User: The target is mycothiol acetyltransferase from Rhodobacterales, possibly just one domain of it: MKNSVDPNAIVTRSAARSDVEQILSMVQALAHHHGDIPNVSTKSLERDIFGETPWIYALVAEVDGIAVGYAALCPMIKLEVGERGIDMHHLFVEAEFRGSGIGRRLINASIAKARELYCASMTVGTHPDNANAQAVYLACGFEQRHSLTPRFRIYL

The starting design is an 87-residue minibinder: SEEEKKRERRNSAFAAIIITMQAFINGKVSKDVVLAKMKQIAKENAKDPEVQEATKKVQKAAKEAKGKEDLKAGFEEIANELVDLLL

The two are predicted to dock like this:
Amino acid sequence: MKNSVDPNAIVTRSAARSDVEQILSMVQALAHHHGDIPNVSTKSLERDIFGETPWIYALVAEVDGIAVGYAALCPMIKLEVGERGIDMHHLFVEAEFRGSGIGRRLINASIAKARELYCASMTVGTHPDNANAQAVYLACGFEQRHSLTPRFRIYL
Amino acid sequence: SEEEKKRERRNSAFAAIIITMQAFINGKVSKDVVLAKMKQIAKENAKDPEVQEATKKVQKAAKEAKGKEDLKAGFEEIANELVDLLL
Repeated sequence: MKNSVDPNAIVTRSAARSDVEQILSMVQALAHHHGDIPNVSTKSLERDIFGETPWIYALVAEVDGIAVGYAALCPMIKLEVGERGIDMHHLFVEAEFRGSGIGRRLINASIAKARELYCASMTVGTHPDNANAQAVYLACGFEQRHSLTPRFRIYL
Repeated sequence: SEEEKKRERRNSAFAAIIITMQAFINGKVSKDVVLAKMKQIAKENAKDPEVQEATKKVQKAAKEAKGKEDLKAGFEEIANELVDLLL
């Protein structure tokens, strides 16, 4: 079952503009796996990762110079205590590269990025029925939190 | 597919092993509870050699540990290996 990817061939780094088309492909693959219809574009990714007012931080994992996974991190704030947080909105590894530790490398790189940004915490969510993801995050040092605060939405 | 179903069952077993070891690390269950769960998972996955190997690693770590902190470290190492297989 193990993928034979050489651990020394795995590199994690911040996304660069040259990654936009590969990131688009991976975001579309993630959306498709979830049964969603993606509307992401190179234009929206360039705006939100590389624009004058970026909305996310993106990291990529490379194997032999080819991006095969990404993490997308969304800044958050606890204003009343002056604490930064960050949410790992997406974590994805191409199917043929799973099982080789690339996902854990991306999680660790995301934590390192959060520390670089002086975040006090990082969050990640998963579906309540996804016991595999829950086990992974627990083993990586996350703890489960419960929120009873209702959230409301208006469409603009 | 039958291969996707087998992989999903294997991954569910790995997740259960991780969760059980983390419960021990966090002081929520005893070593004996972990070992009983390993026997259950091994029985439920008798035809999966990777699950058999994983449960045997946990059992061996528990048998060879020279104290609670040594056992926690061994469980953390096994958990990291299984996380790599899940990701």

Where does it sit on the target?

Model: Binder helix 1 lies against the target helix bearing Asn132, Ala135, Leu138 and Ala139. Helix 4 and the tail meet target Val136, Arg104 and the loop around Gly101. None of these binders has been made or assayed, so all structures and outcomes are predictions. Each mutant is compared with the parent sequence, the best design so far.

User: In helix 1, Gln22 rests on target Leu138 and Ala139. What happens to binding on changing glutamine 22 to methionine?

Model: It is predicted to stay put. Methionine covers the same two residues, apparently no better, so the parent sequence stands.

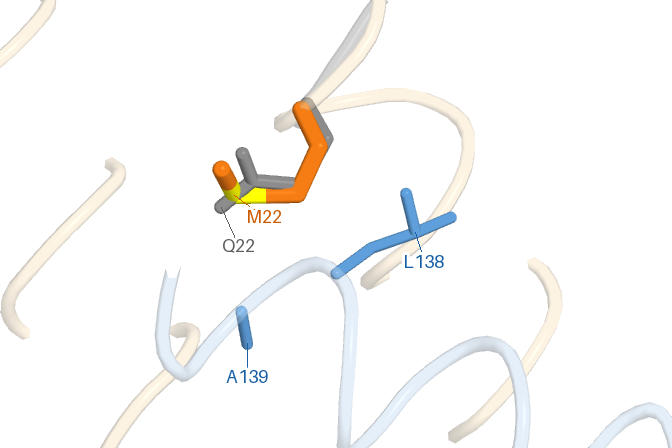
Glutamine 22 to methionine beside target Leu138 and Ala139, with the old side chain gray, the new one orange and target residues blue. In every panel, a dashed line is a polar contact in that particular model; the description keeps to bonds found in a majority of the models.

User: Ile19 contacts target Ala135, and Leu85 grazes target Gly99. Does isoleucine 19 to leucine, with leucine 85 to glutamine, compromise binding?

Model: No, predicted binding is about level, and neither edit is kept. Leu19 adds target Gln134, while Gln85 still grazes Gly99. Binder Asn80 gains a hydrogen bond to target Arg104 and Asp84 loses one to target Gly101, perhaps an even trade.

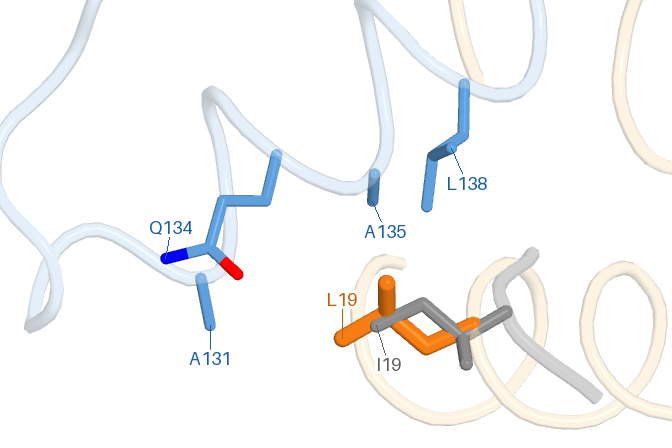
Isoleucine 19 to leucine, near target Gln134 and Ala135.

User: Arg10 has no lasting contact with the target. I claim arginine 10 to phenylalanine improves predicted binding. Agree or disagree?

Model: Disagree; it is predicted to bind far worse, and the binder cannot be placed reliably. The contacts don't explain why.

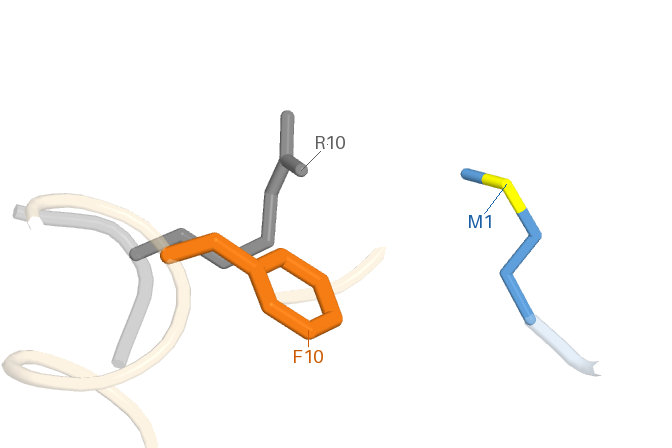
Arginine 10 to phenylalanine, shown with target Met1.

User: Asn80, in helix 4, leans on target Arg104. What happens with asparagine 80 to tyrosine?

Model: Computed binding hardly moves, so asparagine stays. The ring only brushes target Arg104, Ala139 and Cys140, probably burying little surface, though binder Leu85 now meets target Met1.

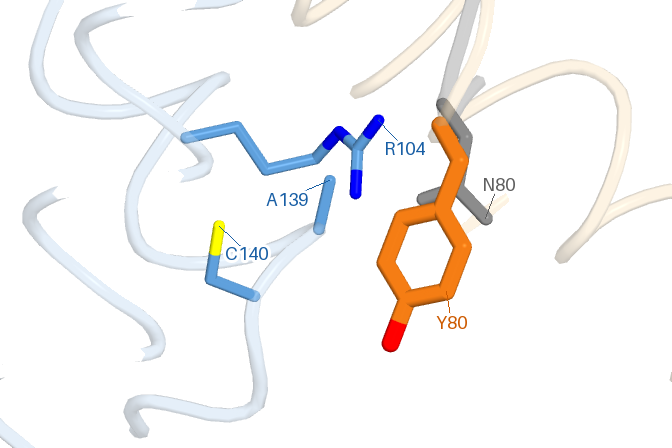
Asparagine 80 to tyrosine, near target Arg104, Ala139 and Cys140.

User: Val83 and Leu87 both touch target Arg104 and Val136. Leu87 also meets target Gly103 and makes a backbone hydrogen bond with Gly99. Does valine 83 to phenylalanine, with leucine 87 to tryptophan, compromise binding?

Model: Yes, severely in the prediction, which yields no dependable arrangement of the complex. Two large rings may overcrowd this patch, but neither can be blamed alone.

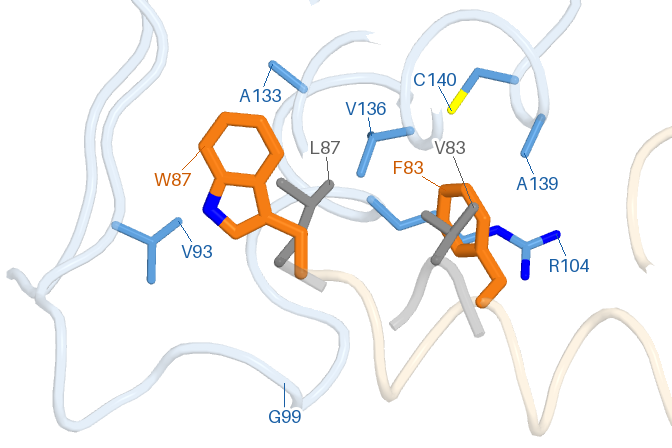
Valine 83 to phenylalanine and leucine 87 to tryptophan, around target Gly99, Arg104 and Val136.

User: Arg7 makes no consistent contact, while Asp84 forms a salt bridge with target Arg104 and lies against Gly101, bonding backbone to backbone. Would you agree that arginine 7 to methionine, with aspartate 84 to tryptophan, improves predicted binding?

Model: No, it is predicted to bind far worse, with no trustworthy placement. Losing the charge pair is a plausible cause, although the edits aren't separated.

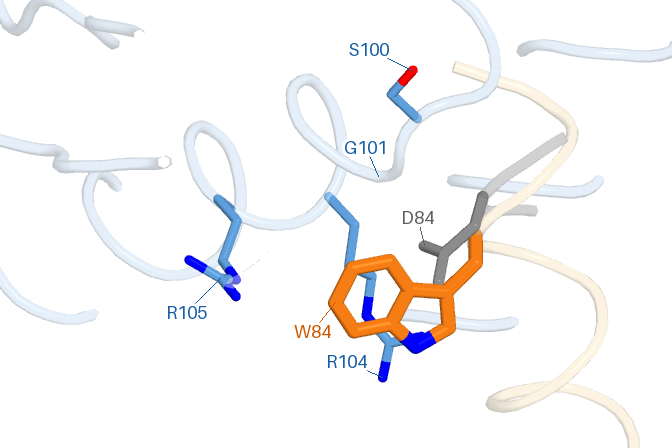
Aspartate 84 to tryptophan, beside target Gly101 and Arg104.

User: Ser12, in helix 1, skims target Asn132. What happens with serine 12 to arginine?

Model: Binding is expected to stay about the same. Arginine also just skims Asn132, suggesting a peripheral position, and the edit is dropped.

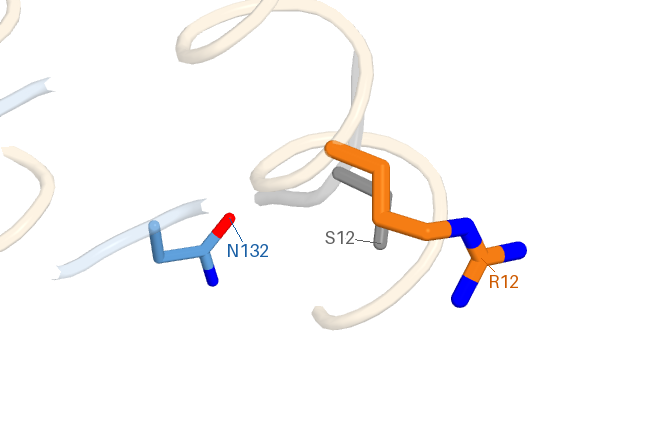
Serine 12 to arginine, near target Asn132.

User: Glu50, in helix 3, has no stable target contact, and Leu85 grazes target Gly99. Does glutamate 50 to aspartate, with leucine 85 to phenylalanine, compromise binding?

Model: No, it's a predicted improvement, and both edits enter the parent sequence. Both new residues settle against target Met1, whose flexible, nonpolar side chain may suit an aromatic ring, though the credit can't be divided. Binder Val83 gains target Ala139 and Leu86 gains target Asn132, while Asn80 and Val83 leave target Arg104.

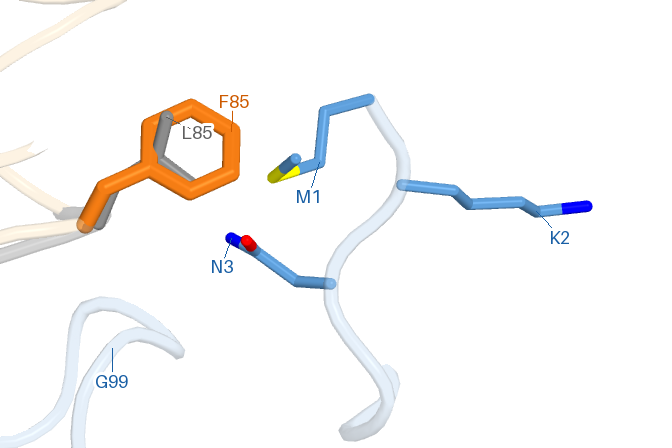
Leucine 85 to phenylalanine, with target Met1, Asn3 and Gly99.

User: Phe85 now touches target Met1, and Leu87 touches target Leu91 and Val136. I claim phenylalanine 85 to methionine, with leucine 87 to tyrosine, gives a better predicted binder. Agree?

Model: Disagree; modelled binding is worse. Tyr87 keeps both neighbours and bonds to target Gly103 through its backbone, but Met85 gives up Met1 and only brushes target Gly99. Binder Asn80 and Val83 return to target Arg104, with Val83 leaving Ala139. Losing the ring at 85 may be the cost.

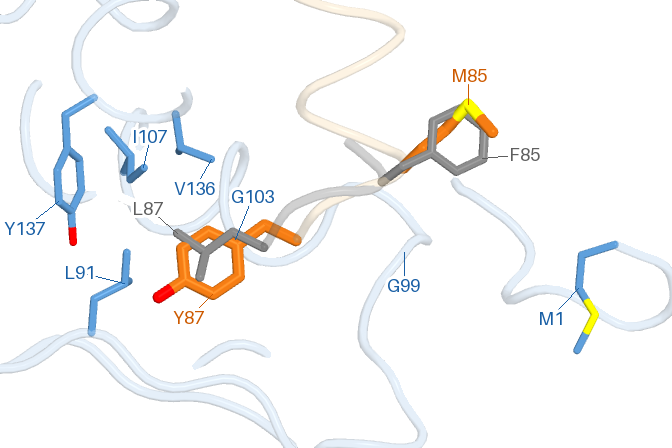
Phenylalanine 85 to methionine and leucine 87 to tyrosine, among target Met1, Leu91, Gly103 and Val136.

User: Gln22 still rests on target Leu138 and Ala139, and Glu76, in helix 4, has no regular partner. What happens with glutamine 22 to methionine plus glutamate 76 to glutamine?

Model: Predicted binding goes up, and both are carried forward. Met22 keeps the same neighbours, Gln76 hydrogen-bonds to the backbone of target Ala139, and Val83 shifts from Ala139 to target Arg104. An amide can donate a hydrogen bond where a carboxylate cannot. Since Met22 alone was neutral earlier, Gln76 seems the likelier contributor.

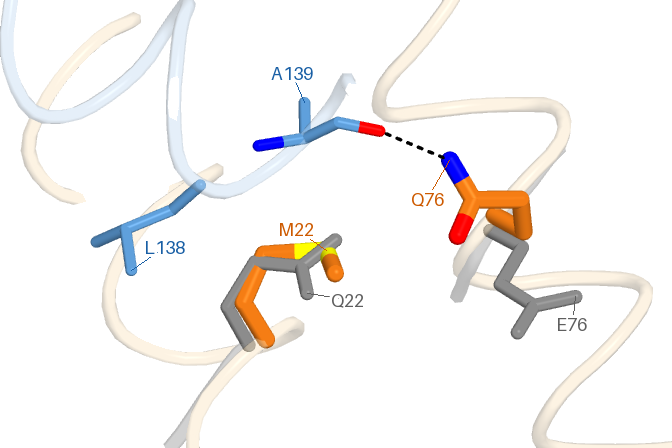
Glutamine 22 to methionine and glutamate 76 to glutamine, by target Leu138 and Ala139.

User: Val83 sits against target Arg104 and Val136. Does valine 83 to alanine compromise binding?

Model: No, computed binding improves, and alanine joins the parent sequence. It touches only Val136, while binder Asn80 regains Arg104 and Leu87 loses target Gly103. A smaller side chain may let helix 4 seat more comfortably, and alanine also favors helices more than valine does.

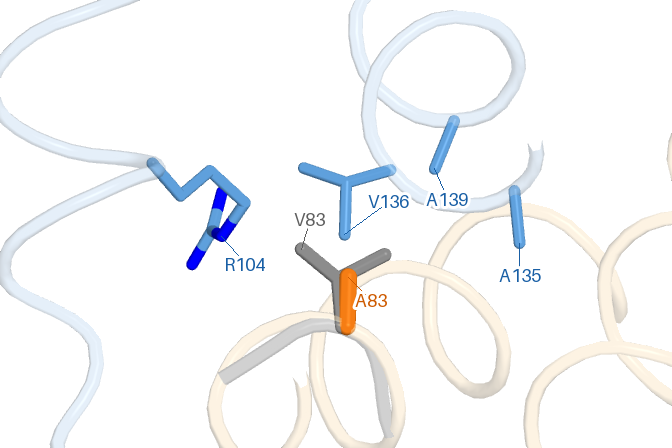
Valine 83 to alanine, facing target Arg104 and Val136.

User: Ile18 contacts target Ala135, while Thr55, in helix 3, makes no sustained contact. Agree or disagree: isoleucine 18 to valine, with threonine 55 to valine, improves predicted binding?

Model: Disagree; it is predicted to be about equal, and neither is kept. Val18 still reaches Ala135, so the extra carbon seems dispensable, and Val55 gains no partner.

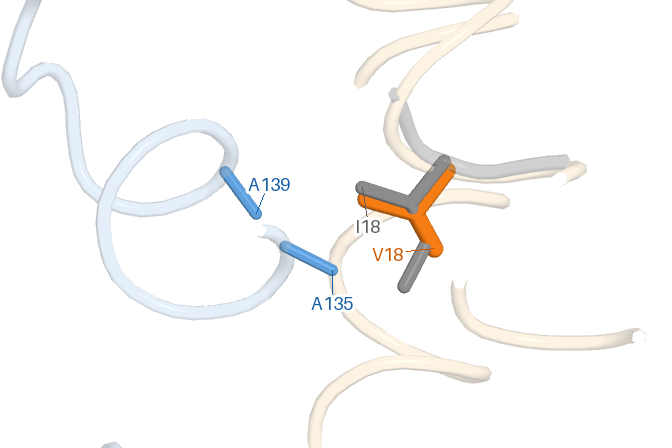
Isoleucine 18 to valine, near target Ala135 and Ala139.

User: Gln76 bonds to the backbone of target Ala139. What happens with glutamine 76 to tyrosine?

Model: Binding is expected to go down. Tyrosine makes only glancing contact with Ala139, which supports the idea that the hydrogen bond matters.

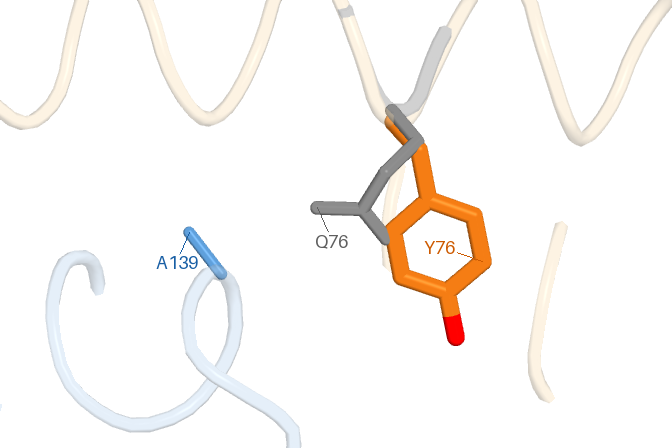
Glutamine 76 to tyrosine, beside target Ala139.

User: Ala83 touches target Val136, and Leu86 touches target Asn132 and Val136. Does alanine 83 to methionine, with leucine 86 to phenylalanine, compromise binding?

Model: Yes, the predicted loss is large. Phe86 keeps its neighbours, Met83 adds target Arg104, Ala139 and Cys140, and binder Ala15 and Leu87 gain contacts too. Yet binder Phe14 and Asp50 lose target Met1, and Asn80 loses Arg104. The added bulk may tilt the binder out of position.

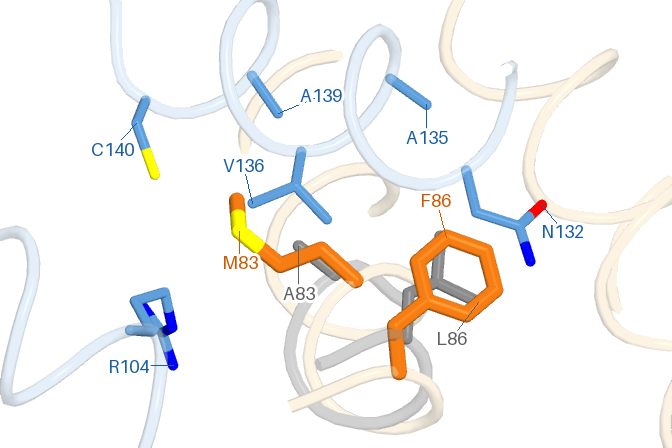
Alanine 83 to methionine and leucine 86 to phenylalanine, against target Arg104, Asn132, Val136 and Ala139.

User: Asp50 meets target Met1. Asp84 pairs with target Arg104 and bonds to the backbone of Ser100 and Gly101. I claim aspartate 50 to glutamate, with aspartate 84 to serine, raises predicted affinity. Agree?

Model: Disagree; computed binding is far worse. Glu50 scarcely reaches Met1. Ser84 keeps the Gly101 bond and adds one to target Asn3, but loses the Ser100 bond and the salt bridge. The missing charge probably matters, though both edits may contribute.

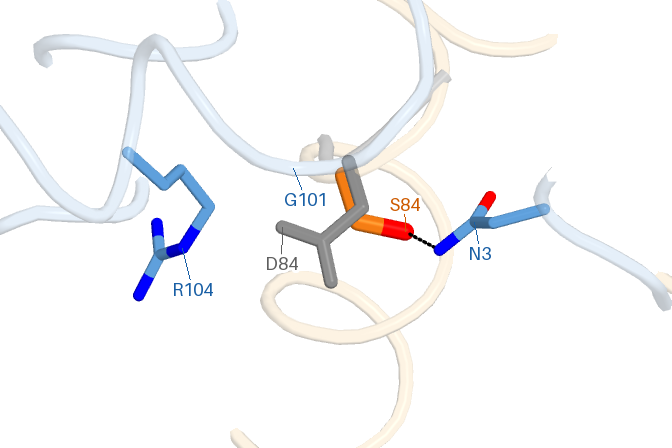
Aspartate 84 to serine, with target Asn3, Gly101 and Arg104.

User: Glu81 has no persistent contact, and Ala83 faces target Val136. What happens with glutamate 81 to asparagine plus alanine 83 to isoleucine?

Model: Modelled binding goes down. Asn81 finds no partner, while Ile83 adds target Arg104 and binder Asn80 loses it. Ala15 and Leu87 pick up target Asn132 and Gly103, respectively. Bulk at 83 is again the suspect, though it isn't isolated here.

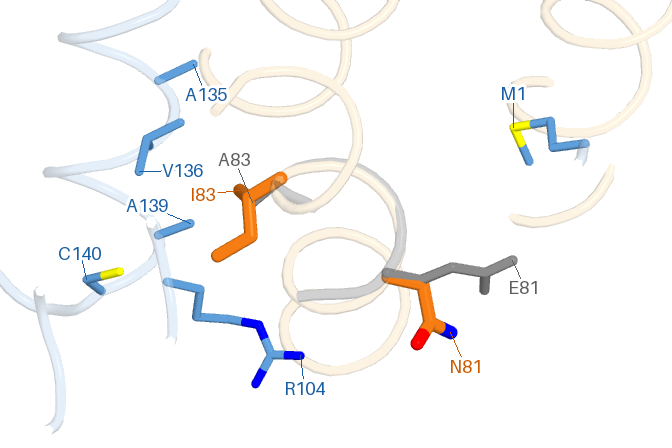
Glutamate 81 to asparagine and alanine 83 to isoleucine, with target Met1, Arg104 and Val136.

User: Phe85 lies against target Met1 and Asn3. Does phenylalanine 85 to lysine compromise binding?

Model: Yes, it is predicted to weaken it. Lysine merely grazes target Gly99, and binder Phe14 and Asp50 also lose Met1. The ring may hold together a small cluster around the target's N-terminus.

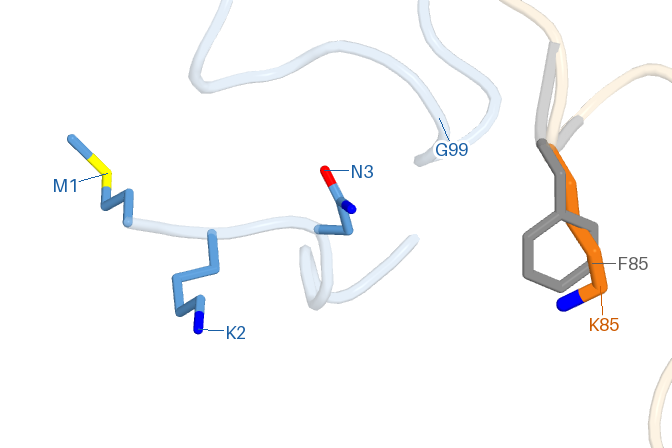
Phenylalanine 85 to lysine, near target Met1, Asn3 and Gly99.

User: Which design comes out best?

Model: The one carrying Met22, Asp50, Gln76, Ala83 and Phe85, which is predicted to bind far better than the start, with a confidently modelled interface: SEEEKKRERRNSAFAAIIITMMAFINGKVSKDVVLAKMKQIAKENAKDPDVQEATKKVQKAAKEAKGKEDLKAGFQEIANELADFLL

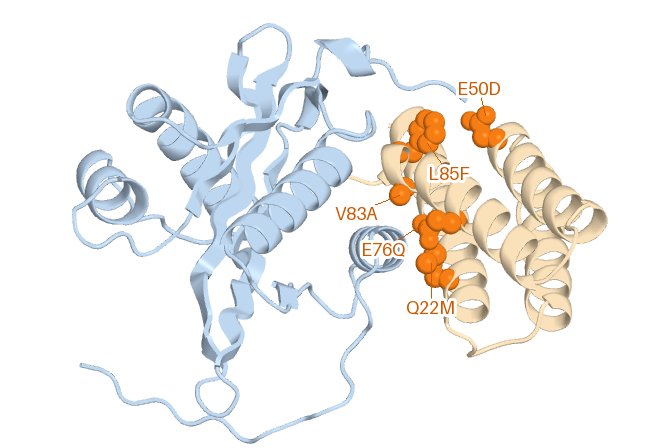
The final complex, with the target pale blue, the binder pale orange and side chains that differ from the start as orange spheres.

User: What does this target want from a binder?

Model: The predictions favor an interface carried mainly by helix 4. That means an amide at 76 for the backbone of target Ala139, a small residue at 83 over target Val136, aspartate at 84 for target Arg104 and the neighbouring loop, and phenylalanine at 85 against target Met1. Leucines at 86 and 87 cover Val136, while nonpolar residues at 18, 19 and 22 cover target Ala135, Leu138 and Ala139 and tolerate similarly sized replacements.

They disfavor tyrosine at 76, lysine at 85 and phenylalanine at 10. Paired edits also argue against removing the charge at 84 or adding bulk at 83, 86 and 87, even where a larger side chain touches more of the target.